Substitutions in a nanobody against competence protein ComFB

The nanobody covered a helical surface of competence protein ComFB, from a Bacillota bacterium, where exposed hydrophobic side chains lay among charged and polar ones. Every statement about binding here was inferred from computed structures, and nothing was measured.

Target sequence, possibly one domain of the protein: MHIRNAMEIVVRANLEEIVQHGDKYGVEDICTCERCLLDIMALALNKLPPRYVVCDQGEAYVRSSALDQQFKVDTLFAVLNAVRVVQANPRH

Starting nanobody: QVQLQESGGGLVQAGGSLRLSCAASGNIFNIIFTGWYRQAPGKERELVAGIFGRDFIDYADSVKGRFTISRDNAKNTVYLQMNSLKPEDTAVYYCAVYKYVSVTDVDRESYWGQGTQVTVSS

Residues were numbered sequentially along each chain, without an antibody numbering scheme. The target's hydrophobic patch comprised Tyr25, Val73, Leu76, Phe77 and Leu80, with Asp23, Lys24, Lys47, Gln70, Asp74, Asn81 and Arg84 around it. The binder met this surface with all three CDR loops and with its framework residues Tyr37 and Leu47. At each step a script made substitutions in the template, meaning the best design so far, and the variant was compared with that template.

Step 1. Y100V and R108Q were evaluated together in CDR3, and this binder was predicted to bind far more weakly than the template. The binder's Tyr100 had packed against the target's Arg84, while its Arg108 had formed a salt bridge with Asp74 and rested on Phe77. Valine lacks the reach and flat face of a ring, and glutamine has no charge to pair with aspartate. Either loss could have mattered, but the variant had no reliable docked structure in which to check. The starting design remained the template.

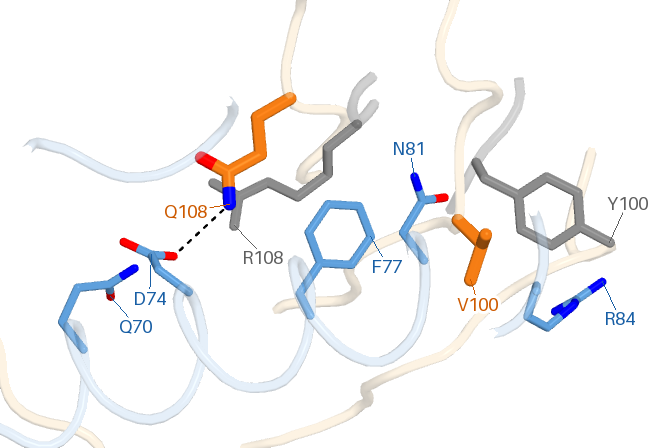
R108Q and Y100V near the target's Asp74, Phe77 and Arg84, with old side chains in gray, new ones in orange and target residues in blue. Only one of the repeated predictions is pictured each time, with dashes for its possible hydrogen bonds; the text counts only contacts that most of the models share.

Step 2. Owing to Y59L and Y100R, the modelled complex weakened. The binder's Tyr59, in CDR2, had only grazed the target's Gln69, whereas Tyr100 had lain against Arg84. An arginine at position 100 would bring a positive charge up to that positive target residue, a plausible source of repulsion. This remained an inference, since the variant could not be placed with confidence and Y59L came with it. Neither substitution was kept.

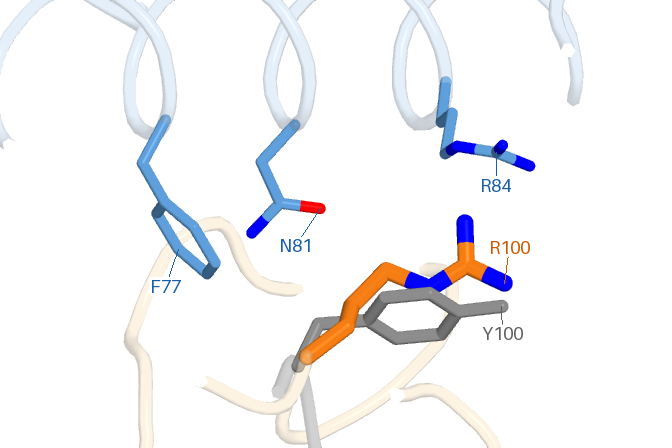
Y100R beside the target's Phe77, Asn81 and Arg84.

Step 3. F56I and Y100F made the binder bind the target better in the prediction. The binder's Phe100 packed against the target's Phe77, Leu80, Asn81 and Arg84, where tyrosine had packed against Arg84 alone. Removing the hydroxyl may have let the ring settle further onto the hydrophobic patch. In CDR2, Ile56 kept the contact with the target's Tyr25 but lost the packing and backbone hydrogen bond that Phe56 had made with Lys24.

Elsewhere, the binder's Tyr59 and Asp107 gained backbone hydrogen bonds with Gln69 and Asn81, respectively, and its Val103 reached Ala88, while its Arg54 lost hydrogen bonds to the backbone of Asp23 and Lys24. The broader packing at position 100 was an appealing explanation, though the two substitutions were not separated. Both entered the new template.

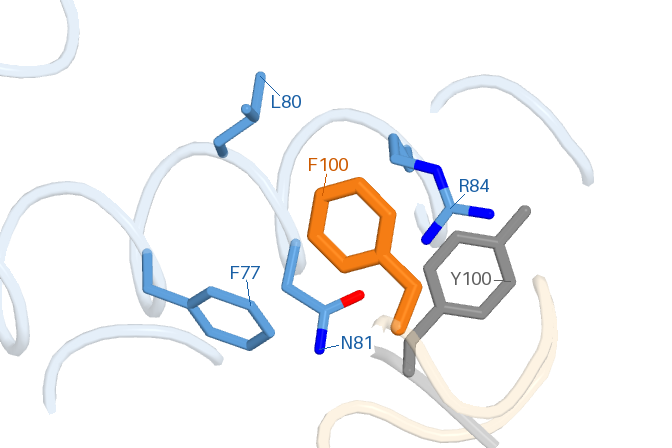
Y100F among the target's Phe77, Leu80, Asn81 and Arg84.

Step 4. With K99F and R108F in CDR3, the predicted affinity fell sharply. The binder's Lys99 had hardly met the target's Phe77, but Arg108 had both packed on that ring and paired with Asp74. Phenylalanine could in principle preserve the packing, yet it offers nothing to a carboxylate. No dependable pose emerged. As in step 1, the result was consistent with a need for positive charge at position 108, without isolating it. The template was unchanged.

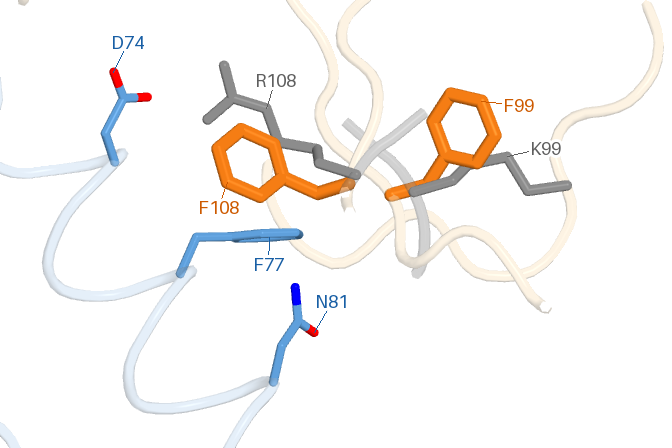
R108F and K99F near the target's Asp74, Phe77 and Asn81.

Step 5. R54Y in CDR2 and D107V in CDR3 gave a binder expected to bind much more weakly than the template. The binder's Arg54 had formed a salt bridge with the target's Asp23. Its Asp107 had formed another with Lys47, besides a backbone hydrogen bond with Asn81. Neutral replacements removed charge pairing at both ends of the site, which may explain why the binding mode became uncertain. The pair was discarded.

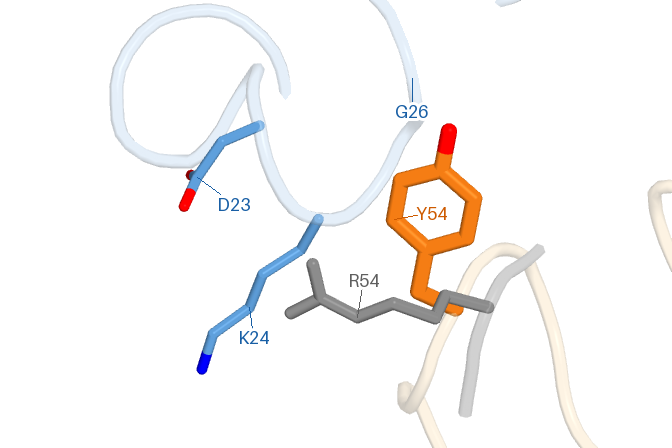
R54Y beside the target's Asp23, Lys24 and Gly26.

Step 6. After F52Y and V103P, the computed complex weakened greatly and had no trustworthy arrangement. The binder's Phe52, in CDR2, had sat at the heart of the hydrophobic patch, against the target's Tyr25, Val73, Leu76, Phe77 and Leu80. A hydroxyl added there might be crowded or buried without a partner. In CDR3, Val103 had packed on the target's Ala88, and proline could have distorted the loop by restricting its backbone. The template stood.

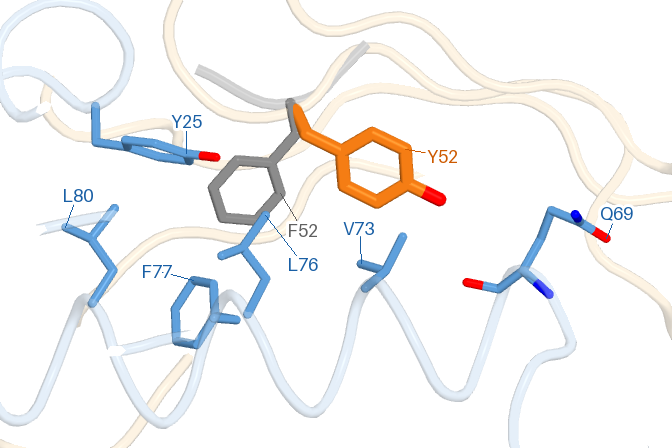
F52Y, with the variant laid onto the earlier design's pose, among the target's Tyr25, Val73, Leu76, Phe77 and Leu80.

Step 7. V101S and V106Y, both in CDR3, improved the predicted binding. Binder position 101 made no lasting target contact as either valine or serine. Val106 had packed against the target's Leu43, Lys47 and Val85, whereas Tyr106 lay against Arg84 and Val85 and kept the backbone hydrogen bond with Asn81. An aromatic face suits the long, flat-ended side chain of arginine, so this contact may have helped, although serine could also have influenced the loop's shape.

The binder's Arg54 regained its backbone hydrogen bond with Lys24 and packed against it. The contacts that Tyr59, Val103 and Asp107 had acquired in step 3 disappeared. Both substitutions were carried into the template.

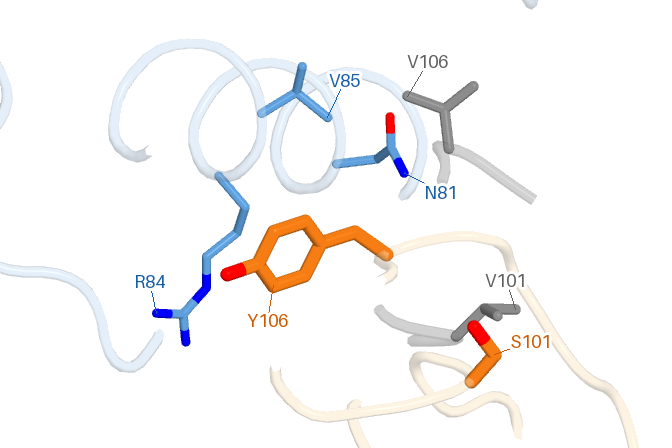
V106Y and V101S, with the old binder laid onto the new pose, near the target's Asn81, Arg84 and Val85.

Step 8. With D58N and V103A, the modelled affinity dropped steeply. The binder's Asp58, in CDR2, had formed a salt bridge with the target's Lys72, and the neutral Asn58 only brushed Gln69 and Val73. Position 103 had no persistent target contact before or after. The salt bridge was the visible loss, but this pair could not show whether that loss, a change within CDR3 or their combination was responsible. Neither substitution was retained.

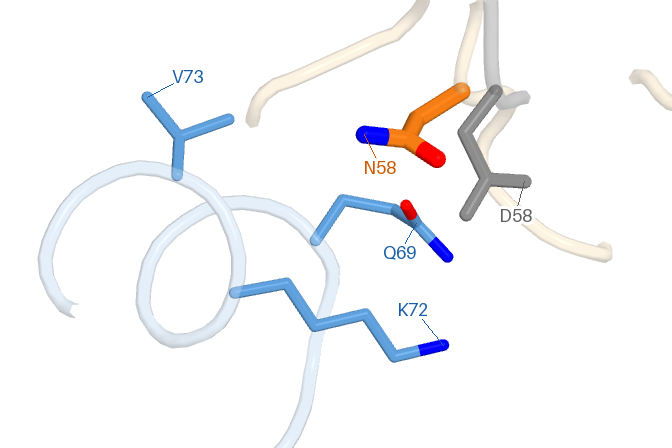
D58N near the target's Gln69, Lys72 and Val73.

Step 9. I28L and Y98F were evaluated, and the binder was predicted to bind far more weakly than the template. Binder position 28, in CDR1, stayed clear of the target. In CDR3, Phe98 still packed on the target's Val73 and Phe77, but it lacked the hydroxyl with which Tyr98 had hydrogen-bonded to Gln70. The framework also let go: Tyr37 lost its hydrogen bond and packing with Gln70, and Leu47 lost Gln69. New CDR1 and CDR2 contacts with the target's Leu76, Lys72 and Lys24 apparently did not compensate. The template was kept.

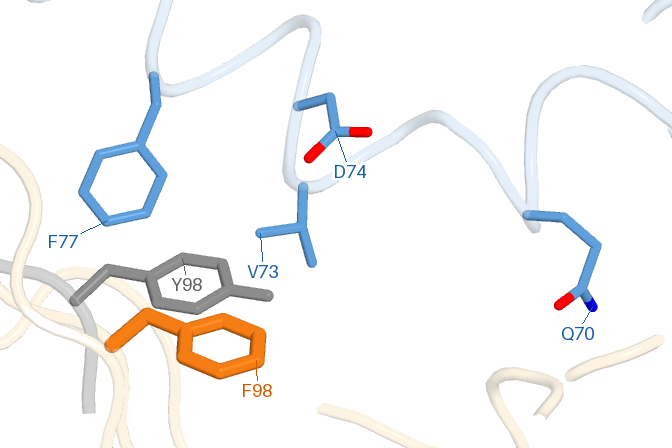
Y98F beside the target's Gln70, Val73, Asp74 and Phe77.

Step 10. Owing to Y98F and D105S, the predicted complex weakened severely. The binder's Asp105, in CDR3, had held no stable target contact, and Ser105 only skimmed the target's Arg84. Phe98 again kept its hydrophobic packing without the bond to Gln70, and the binder's Tyr37 again lost Gln70 as well. The recurrence suggested that the two tyrosines held this glutamine jointly. The variant was set aside.

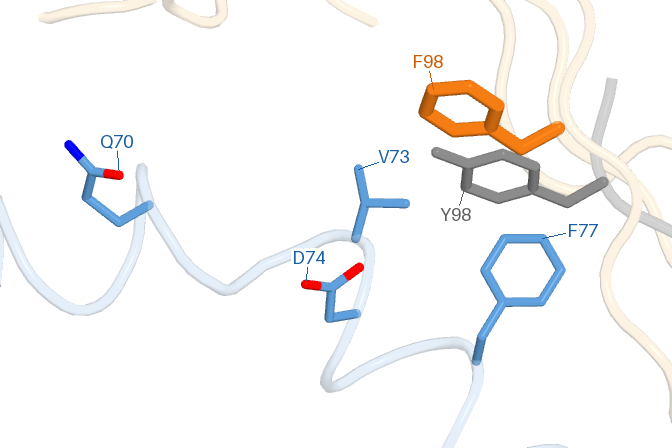
Y98F with the target's Gln70, Val73, Asp74 and Phe77.

Step 11. F33V and Y98F made the binder bind much worse in the computation. In CDR1, the smaller Val33 still touched the target's Val73, as Phe33 had. Position 98 lost its hydrogen bond to Gln70, and the binder's Phe52 came off Tyr25, Phe77 and Leu80 while picking up Lys72. The binder seemed to have shifted across the hydrophobic patch, a movement to which either substitution could have contributed. The template did not change.

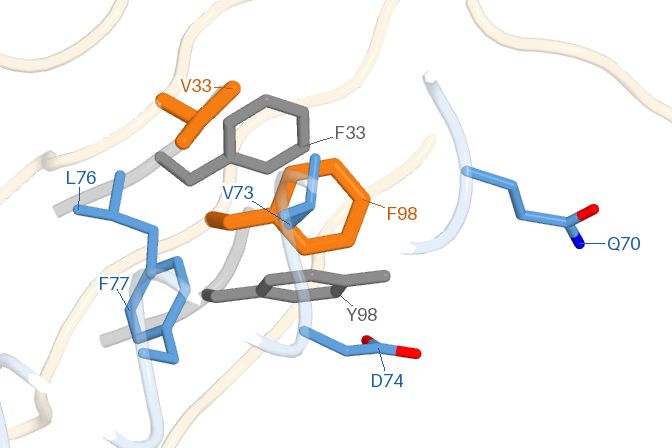
Y98F and F33V near the target's Gln70, Val73, Leu76 and Phe77.

Step 12. With F29D and Y98F, the expected affinity fell by a wide margin. Binder position 29, in CDR1, made no sustained target contact in either form. Neither Phe98 nor Tyr37 hydrogen-bonded to the target's Gln70. The binder's Leu47 formed a backbone hydrogen bond with Gln70 instead, and its Asp61 bonded to Gln69, but these seemed poor replacements for the tyrosine pair. Neither substitution went forward.

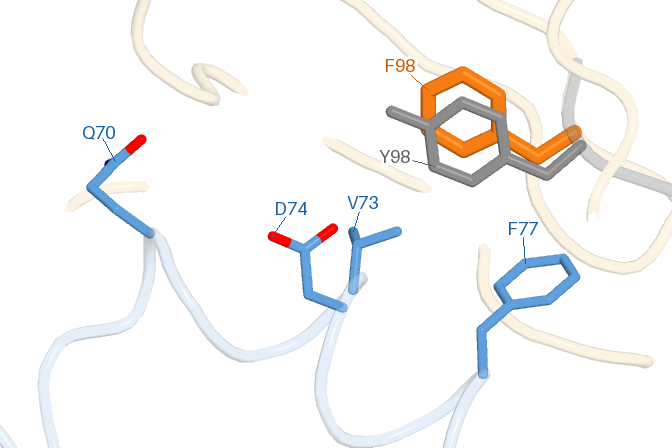
Y98F next to the target's Gln70, Val73, Asp74 and Phe77.

Step 13. Y98F combined with V103A was predicted to bind far more weakly than the template. Ala103, like the valine before it, did not engage the target. The binder's hydrogen bonds from positions 98 and 37 to Gln70 were again absent, while its Asp55 gained a salt bridge with Lys24. Y98F had now accompanied a large predicted loss with five different partners, which strongly implicated the missing hydroxyl. The same small chemical change had been part of an improvement at position 100, where no hydrogen bond to the target was at stake. The template was retained.

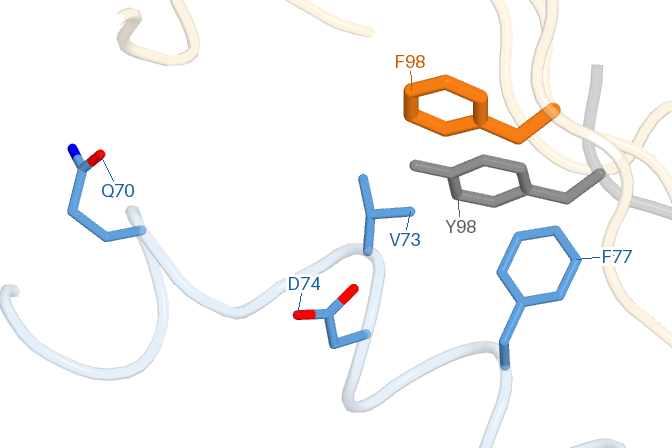
Y98F among the target's Gln70, Val73, Asp74 and Phe77.

Step 14. After F29D and D58N, the modelled complex remained about as strong as before. The binder's Asp29 stayed off the target, and its Asn58 exchanged the salt bridge with Lys72 for a hydrogen bond with Gln69. That salt bridge therefore appeared dispensable, at least in this combination. The result shifted suspicion in step 8 toward V103A or its pairing with D58N, although the contacts did not explain why position 103 should matter. It also pointed to Y98F as the main cause in step 12. With no predicted gain, the template stayed.

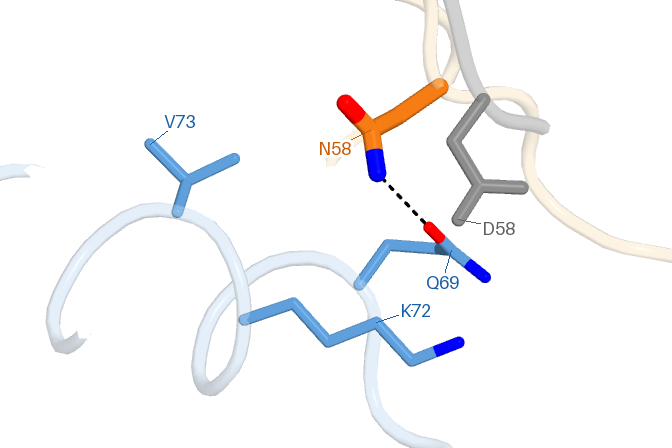
D58N beside the target's Gln69, Lys72 and Val73.

Step 15. F33L and F52I made the predicted binding far worse. The binder's Phe33 had covered the target's Val73, and Phe52 had spanned the patch from Tyr25 to Leu80. Leucine and isoleucine are hydrophobic too, but are smaller and lack a flat ring, so they may have left this surface poorly filled. No credible pose was available to confirm that. Together with step 6, the result hinted that position 52 needed both the shape and the nonpolar character of phenylalanine. The pair was dropped.

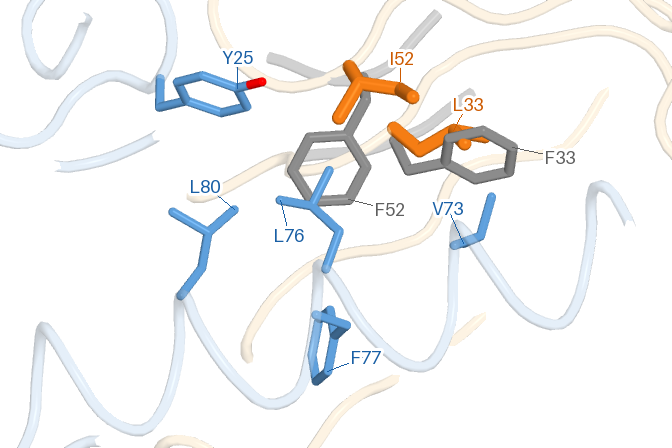
F52I and F33L near the target's Tyr25, Val73, Leu76, Phe77 and Leu80.

Step 16. With G53R and Y98I, the computed affinity fell heavily, and the binder could not be docked with confidence. The binder's Gly53, in CDR2, had lain just within reach of the target's Lys24, where arginine would add bulk and a like charge. Isoleucine at position 98 removed both the hydroxyl that had bonded to Gln70 and the ring that had rested on Val73 and Phe77. Either change could have been disruptive, and neither was adopted.

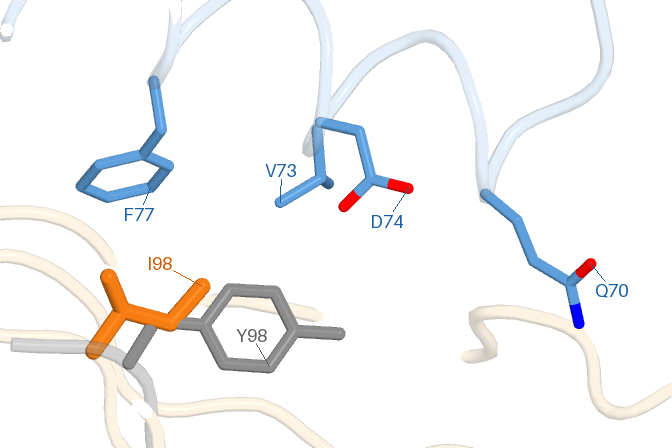
Y98I beside the target's Gln70, Val73, Asp74 and Phe77.

The best design overall was the template from step 7, carrying F56I, Y100F, V101S and V106Y. It was predicted to bind far better than the starting nanobody, with moderate confidence in the modelled interface.

Final nanobody: QVQLQESGGGLVQAGGSLRLSCAASGNIFNIIFTGWYRQAPGKERELVAGIFGRDIIDYADSVKGRFTISRDNAKNTVYLQMNSLKPEDTAVYYCAVYKFSSVTDYDRESYWGQGTQVTVSS

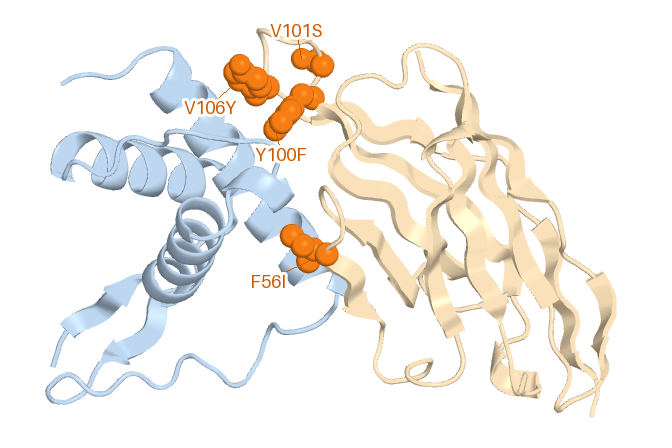
The whole final complex, with the target in pale blue, the binder in pale orange and the side chains that differ from the start as orange spheres.

The predictions favored a binder that covered the target's hydrophobic patch with aromatic rings: Phe52 across its middle, Phe33 on Val73, and Phe100 reaching from Phe77 and Leu80 to Arg84. The binder's Ile32 and Ile56 added packing at the margins, and its Tyr106 lay against Arg84 and Val85. The best-supported polar preference was for tyrosine at binder position 98, which joined the framework's Tyr37 in hydrogen-bonding to the target's Gln70. Around the rim, the predictions favored keeping the binder's Arg108 opposite Asp74, Arg54 opposite Asp23 and Asp107 opposite Lys47, while position 58 could accept asparagine.

Since all substitutions came in pairs, preferences at single positions remained inferences. On that basis, the predictions argued against removing the hydroxyl at position 98, adding one at position 52, or replacing the central rings with smaller aliphatic side chains. They also disfavored neutralizing those three rim charges, placing arginine near the target's Arg84 or Lys24, and exchanging the binder's Val103 for alanine or proline.